Designing a minibinder against a SnoaL-like domain-containing protein

The target is a SnoaL-like domain-containing protein: MTTPQEIFERYVWAGAMTRNAAALAEMFTVDGVFEAPLAPAGGAFPRRLEGREEIRREMAAYYERSAPDTGRTVNVDKSRYVLHTTADPGVFVAEIDTVLDGPAGVTTVSLVQVFRLRDGKIALLRDYFAPEDGG

The starting binder is: EFDEFREFISLVKRIRRRARRRGRDRGLTRDDREELRRAFKKMMREEGIEDVPDDVFALALLFLQ

All structures and effects here are computed rather than measured, with each outcome drawn from a comparison of predicted interfaces.

Problem: True or false: relative to the starting binder, Glu47→Ala with Leu62→Val would favor binding.

Solution: False; predicted binding is about the same, and the start remains the incumbent, the best design so far. In binder helix 2, Ala47 gives up the glutamate's contact with target Trp13. In helix 3, Val62 keeps target Ser79 and trades Arg80 for Val76. Losses and gains may cancel.

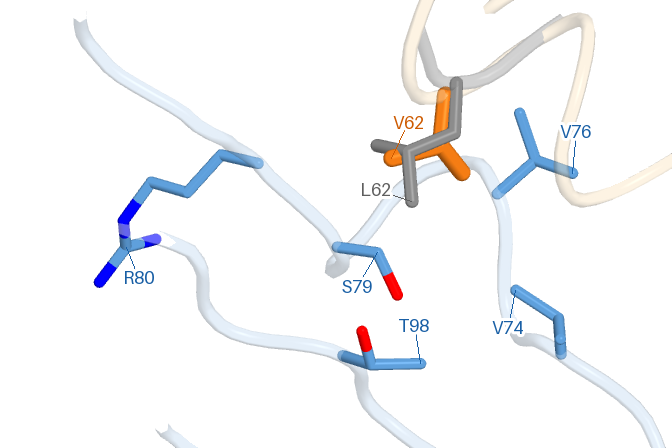
Binder Leu62→Val, with the old side chain gray, the new one orange, and target Val74, Val76, Ser79, Arg80 and Thr98 blue. In every panel, a dashed line is a polar contact in that particular model; a bond that most other predictions lack is treated as absent in the text.

Problem: Would you expect Phe5→Arg with Val56→Leu to destabilise the complex?

Solution: Yes, it is likely destabilised. In the incumbent, Phe5 of helix 1 lies against target Glu9 and Trp13, and Val56 of helix 3 against target Met17. The variant cannot be placed reliably, so a poorly accommodated charge at 5 or crowding at 56 are only possibilities.

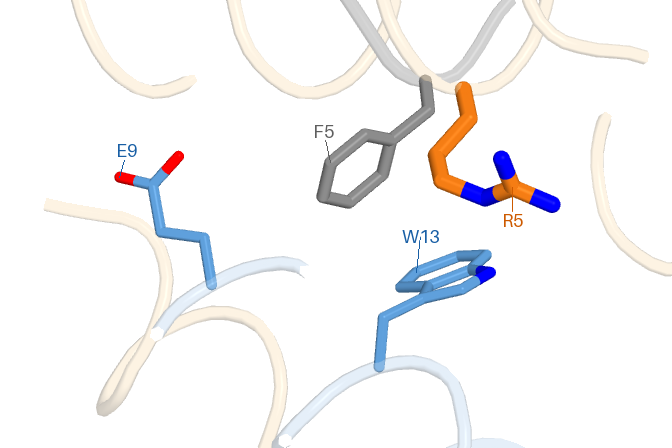
Binder Phe5→Arg with target Glu9 and Trp13.

Problem: Do Arg6→Ile and Leu64→Phe leave binding intact?

Solution: Yes, predicted binding is essentially untouched, and the incumbent stays. Neither residue at binder position 6 engages the target steadily. In the binder's tail, Phe64 meets target Glu9 and Met17 just as leucine does, so the ring seems to add little.

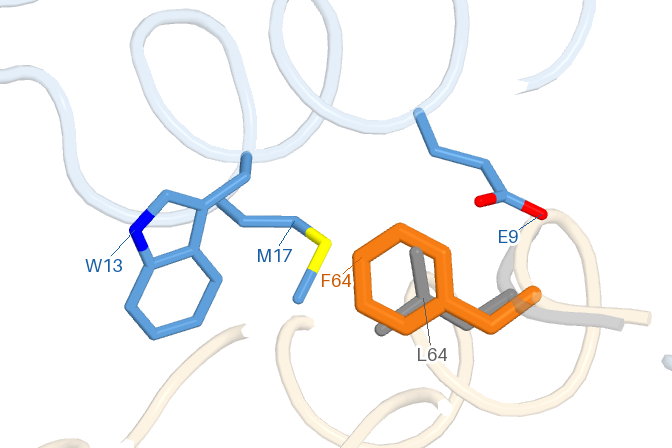
Binder Leu64→Phe with target Glu9, Trp13 and Met17.

Problem: True or false: Phe5→Leu with Phe63→Val would favor binding.

Solution: True; predicted binding improves, and this variant becomes the incumbent. Binder Leu5 keeps target Trp13 and trades Glu9 for Arg10. Val63, in helix 3, keeps target Phe8, Val12 and a backbone hydrogen bond to Tyr81, while its packing shifts from Tyr81 and Ile96 to Glu9 and Met17. Smaller hydrophobic residues may let the helices settle more closely, though neither substitution can be credited alone.

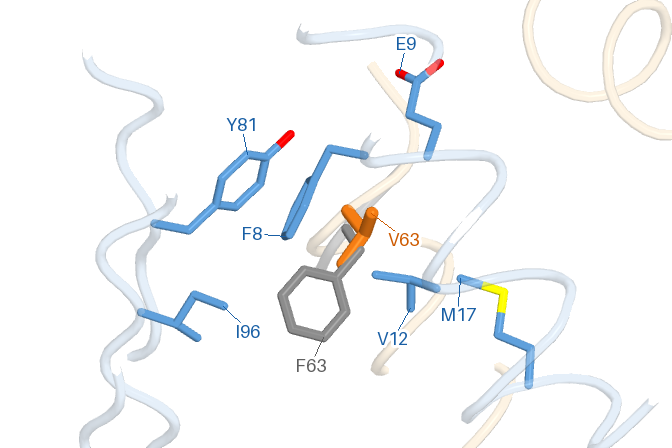
Binder Phe63→Val with target Phe8, Glu9, Val12, Met17, Tyr81 and Ile96.

Problem: Would you expect Leu5→Val, Ala58→Arg and Leu64→Lys to destabilise the complex?

Solution: Yes, the predicted loss is large, and no dependable arrangement emerges. The incumbent's Leu5 touches target Arg10 and Trp13, its Ala58 target Val74, and its Leu64 target Glu9 and Met17. Shortening the first and charging the others could all spoil nonpolar packing.

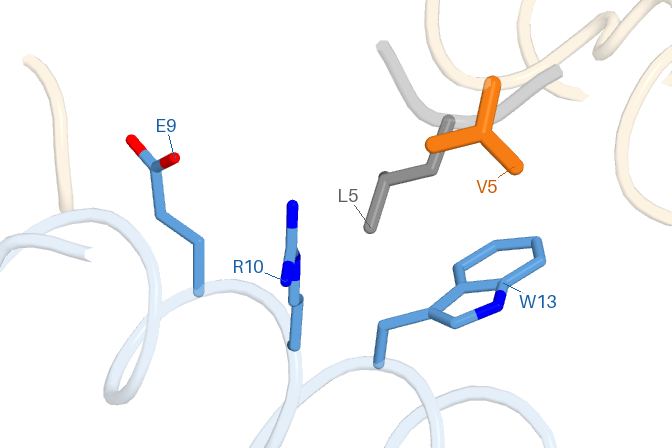
Binder Leu5→Val, laid onto the incumbent's pose, with target Glu9, Arg10 and Trp13.

Problem: Do Leu59→Ile and Val63→Ile leave binding intact?

Solution: No, predicted binding is severely impaired. Both helix 3 positions contact target Val12 and Met17 in the incumbent. Since the substitutions preserve hydrophobicity, shape probably matters here, but the variant's placement is too uncertain to show how.

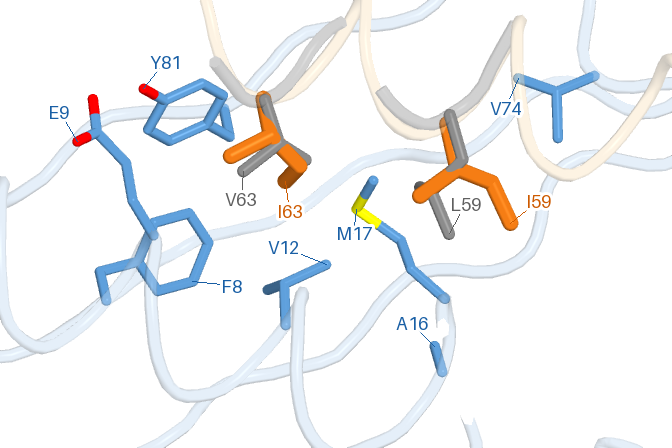
Binder Leu59→Ile and Val63→Ile with target Phe8, Glu9, Val12, Ala16, Met17, Val74 and Tyr81.

Problem: True or false: Ile9→Tyr with Gln65→Arg would favor binding.

Solution: False; the pair is predicted to disfavor binding strongly. Target Glu9 normally meets both binder Ile9, through packing, and the terminal Gln65, through a backbone hydrogen bond. Larger residues may not fit around it, although there is no trustworthy structure to confirm this.

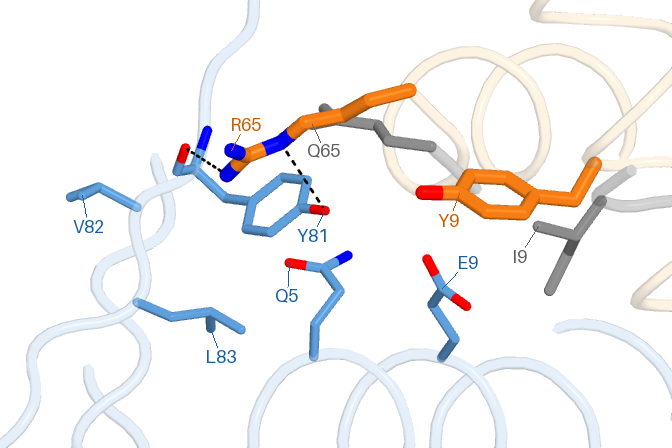
Binder Ile9→Tyr and Gln65→Arg with target Gln5, Glu9, Tyr81, Val82 and Leu83.

Problem: Would you expect Glu1→Gly with Ala58→Gln to destabilise the complex?

Solution: No, it is likely stabilised, and both substitutions are carried forward. Binder Gly1 grazes target Trp13, where glutamate has no lasting contact. In helix 3, Gln58 extends alanine's contact with target Val74 to Val76. That extra coverage is a plausible cause, but it is not tested separately.

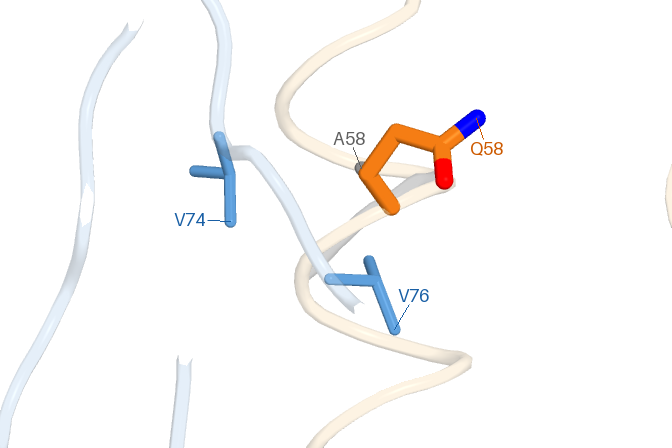
Binder Ala58→Gln with target Val74 and Val76.

Problem: Do Leu5→Phe and Lys13→Arg leave binding intact?

Solution: No, modelled binding falls sharply. Binder Phe5 keeps target Trp13 and trades Arg10 for Glu9, which binder Arg13 also brushes, unlike the lysine. Farther away, binder Leu61 loses target Val76, Leu64 loses target Met17, and Gln65 loses its hydrogen bond to target Glu9. In this setting, the helix 1 changes may together dislodge the binder's other end.

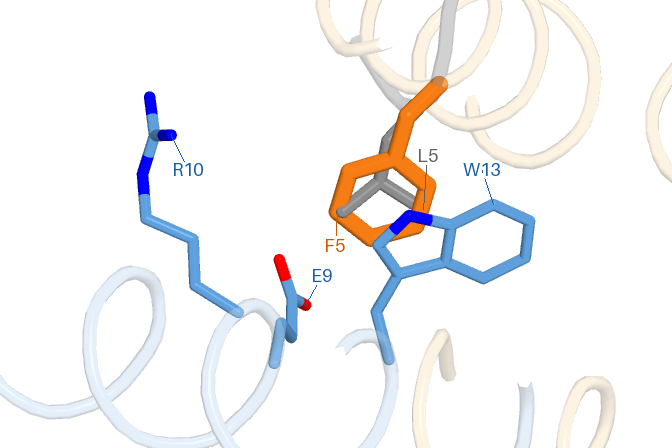
Binder Leu5→Phe with target Glu9, Arg10 and Trp13.

Problem: True or false: Arg33→Lys with Leu59→Glu would favor binding.

Solution: False; predicted binding is far weaker, with no well-defined complex. The incumbent's Arg33, in helix 2, only skims target Asp77, whereas its Leu59 rests on target Val12 and Met17. Placing a carboxylate on that nonpolar surface seems the likelier cost.

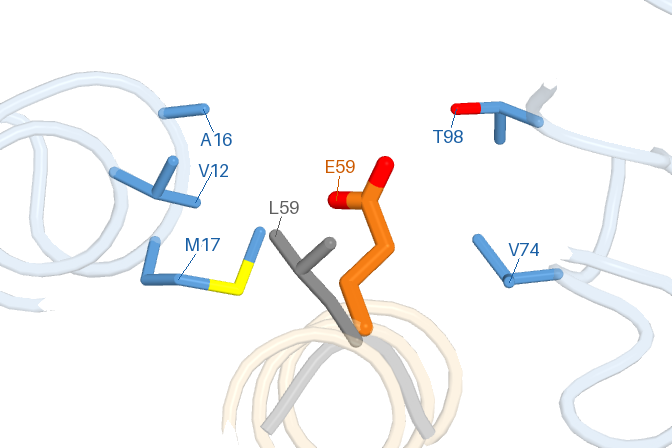
Binder Leu59→Glu with target Val12, Ala16, Met17, Val74 and Thr98.

Problem: Would you expect Leu5→Phe, Asp55→Gln and Val56→Leu to destabilise the complex?

Solution: Yes, it is likely much less stable. In the incumbent, Leu5 meets target Arg10 and Trp13, Asp55 target Thr73, and Val56 target Met17; the new contacts are uncertain. Leu56 has now appeared in two weaker variants, suggesting a poor fit, but each time with other substitutions.

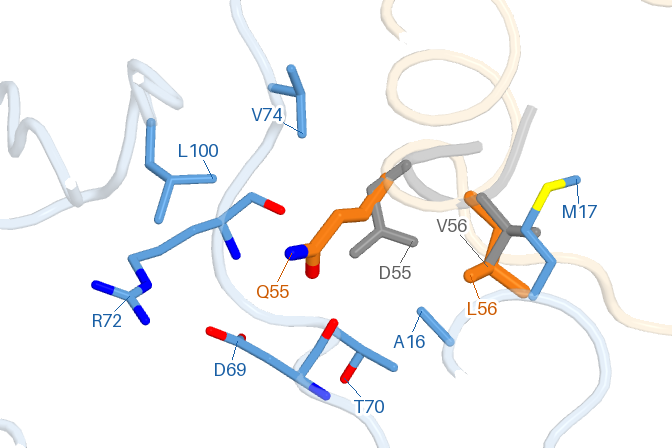
Binder Asp55→Gln and Val56→Leu with target Ala16, Met17, Asp69, Thr70, Arg72, Val74 and Leu100.

Problem: Do Leu5→Phe, Arg26→Glu and Val63→Leu leave binding intact?

Solution: No, they greatly impair predicted binding. Binder Phe5 spreads over target Glu9, Trp13 and Met17, while binder Leu63 leaves Glu9 and Met17 to lean on target Tyr81. Binder Leu64 loses those same two partners, and loop residue 26 stays off the interface. Added bulk may displace the tail, outweighing a new salt bridge from binder Arg6 to target Glu6.

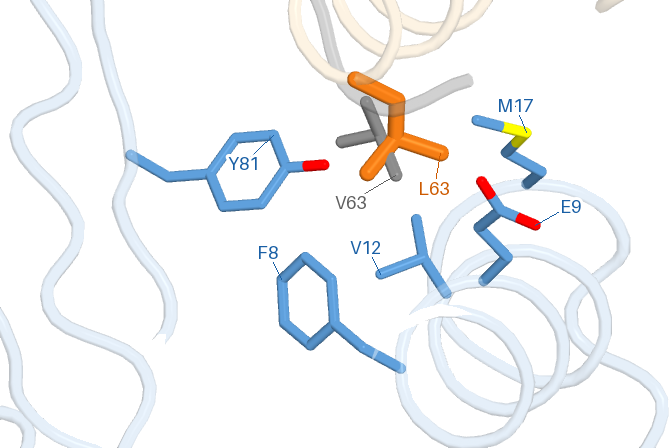
Binder Val63→Leu with target Phe8, Glu9, Val12, Met17 and Tyr81.

Problem: True or false: Lys13→Arg, Asp55→Gln and Leu62→Val would favor binding.

Solution: True; computed binding improves, and all three join the incumbent. Binder Arg13 forms a salt bridge with target Glu9 that lysine lacks. Where Asp55 touches target Thr73, Gln55 lies against target Asp69 and Val74 and hydrogen-bonds to the backbone of Asp69 and Arg72. Its longer, neutral amide can donate hydrogen bonds, which may suit this loop. Binder Val62 keeps target Ser79 and exchanges Arg80 and Tyr81 for Val76, while binder Gln58 gains a hydrogen bond to the target Val74 backbone. The individual contributions cannot be separated.

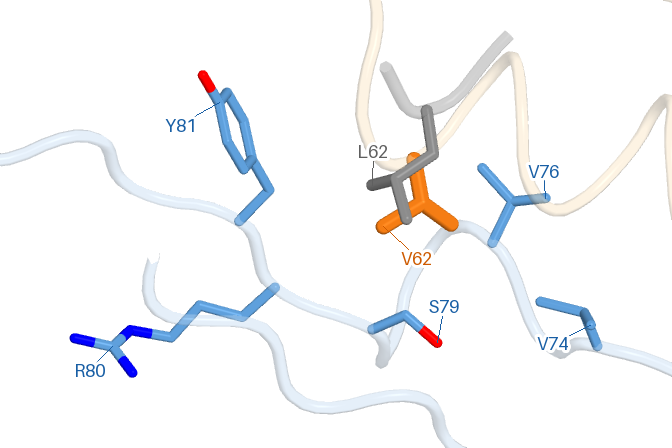
Binder Leu62→Val with target Val74, Val76, Ser79, Arg80 and Tyr81.

Problem: Would you expect Leu5→Phe, Ile9→Leu and Asp51→Asn to destabilise the complex?

Solution: Yes, it is likely destabilised. Binder Phe5 adds target Glu9 and Met17 to Trp13, Leu9 still touches target Glu9, and loop position 51 remains unengaged. However, binder Gln55 loses its hydrogen bond to target Asp69, and Leu64 loses target Met17, which may outweigh the gains.

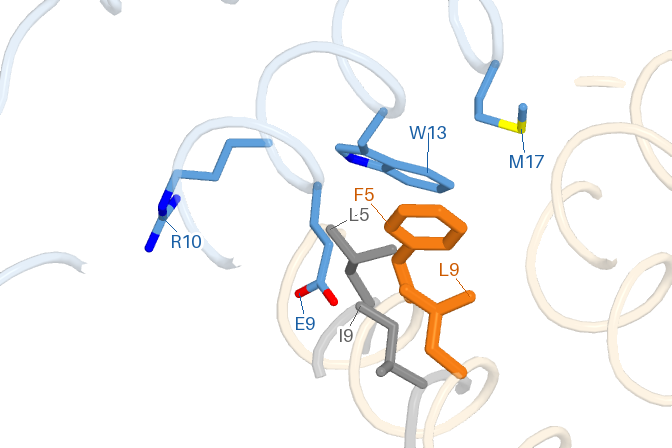
Binder Leu5→Phe and Ile9→Leu with target Glu9, Arg10, Trp13 and Met17.

Problem: Do Asp3→Glu and Arg26→Glu leave binding intact?

Solution: Yes, predicted binding hardly moves, and the incumbent stays. Neither binder position, in helix 1 and the following loop, holds a target contact before or after, which probably explains why even a charge reversal is tolerated.

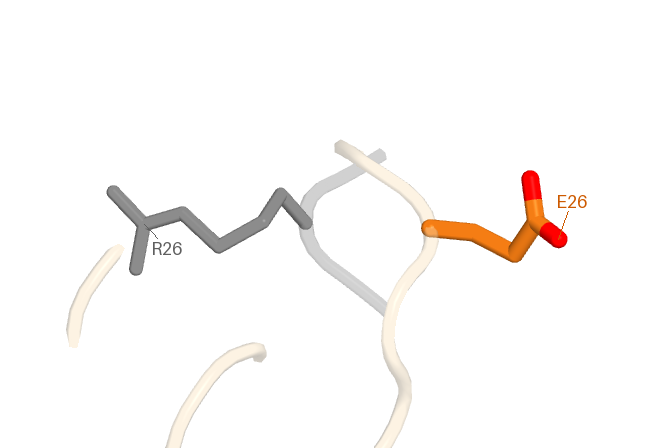
Binder Arg26→Glu, with no target residue near enough to draw.

Problem: True or false: Ile9→Leu with Arg26→Glu would favor binding.

Solution: False; binding is predicted to be far weaker. Binder Leu9 retains target Glu9 and Glu26 has no steady partner, while binder Phe40 loses target Met17. The earlier tolerance of Glu26 casts suspicion on Leu9, but the contacts do not explain so large a drop.

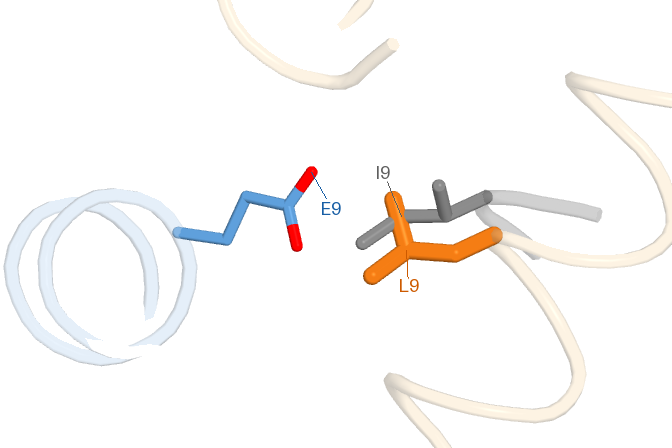
Binder Ile9→Leu with target Glu9.

Problem: Would you expect Leu5→Phe with Glu47→Ala to destabilise the complex?

Solution: No, stability likely stays the same, and neither substitution is kept. Both binder positions retain target Trp13. Phe5 gains target Glu9 and Met17 as binder Leu64 loses them, perhaps an even exchange. The effect of Phe5 thus appears to depend on the residues accompanying it.

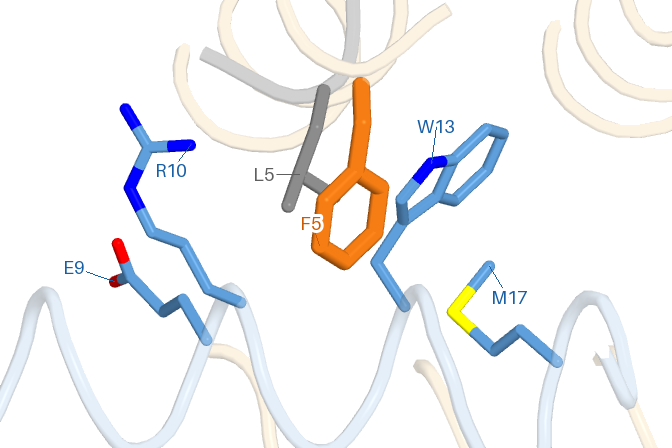
Binder Leu5→Phe with target Glu9, Arg10, Trp13 and Met17.

The best design overall is the thirteenth variant, which carries Glu1→Gly, Phe5→Leu, Lys13→Arg, Asp55→Gln, Ala58→Gln, Leu62→Val and Phe63→Val. Its interface is modelled with confidence, and it is predicted to bind far better than the start.

Its sequence is: GFDELREFISLVRRIRRRARRRGRDRGLTRDDREELRRAFKKMMREEGIEDVPDQVFQLALVVLQ

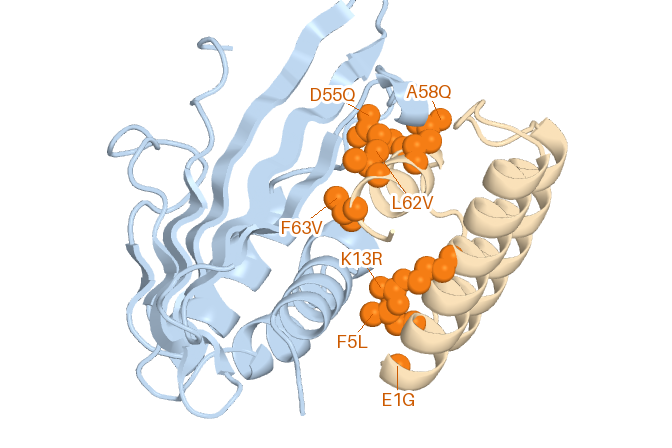
The final complex, with the target pale blue, the binder pale orange and side chains that differ from the start as orange spheres.

The predictions favor a hydrophobic cover for target Trp13, from binder Phe2, Leu5, Met43 and Met44, and for target Met17, from binder Phe40, Val56, Ala60 and Leu64. They favor compact valines at binder position 62, beside target Val76 and Ser79, and at 63, among target Phe8, Val12, Tyr81 and Ile96. Around this core, the favored binder uses glutamines at 55 and 58 to hydrogen-bond to the target's loop backbone, and arginines at 13 and 33 to pair with target Glu9 and Asp77.

They also favor keeping binder Ile9, Val56, Leu59 and Val63, since variants with even similar replacements fare worse, and avoiding charge at binder positions 5, 58, 59 and 64. Each of these preferences is inferred from substitutions made in combination.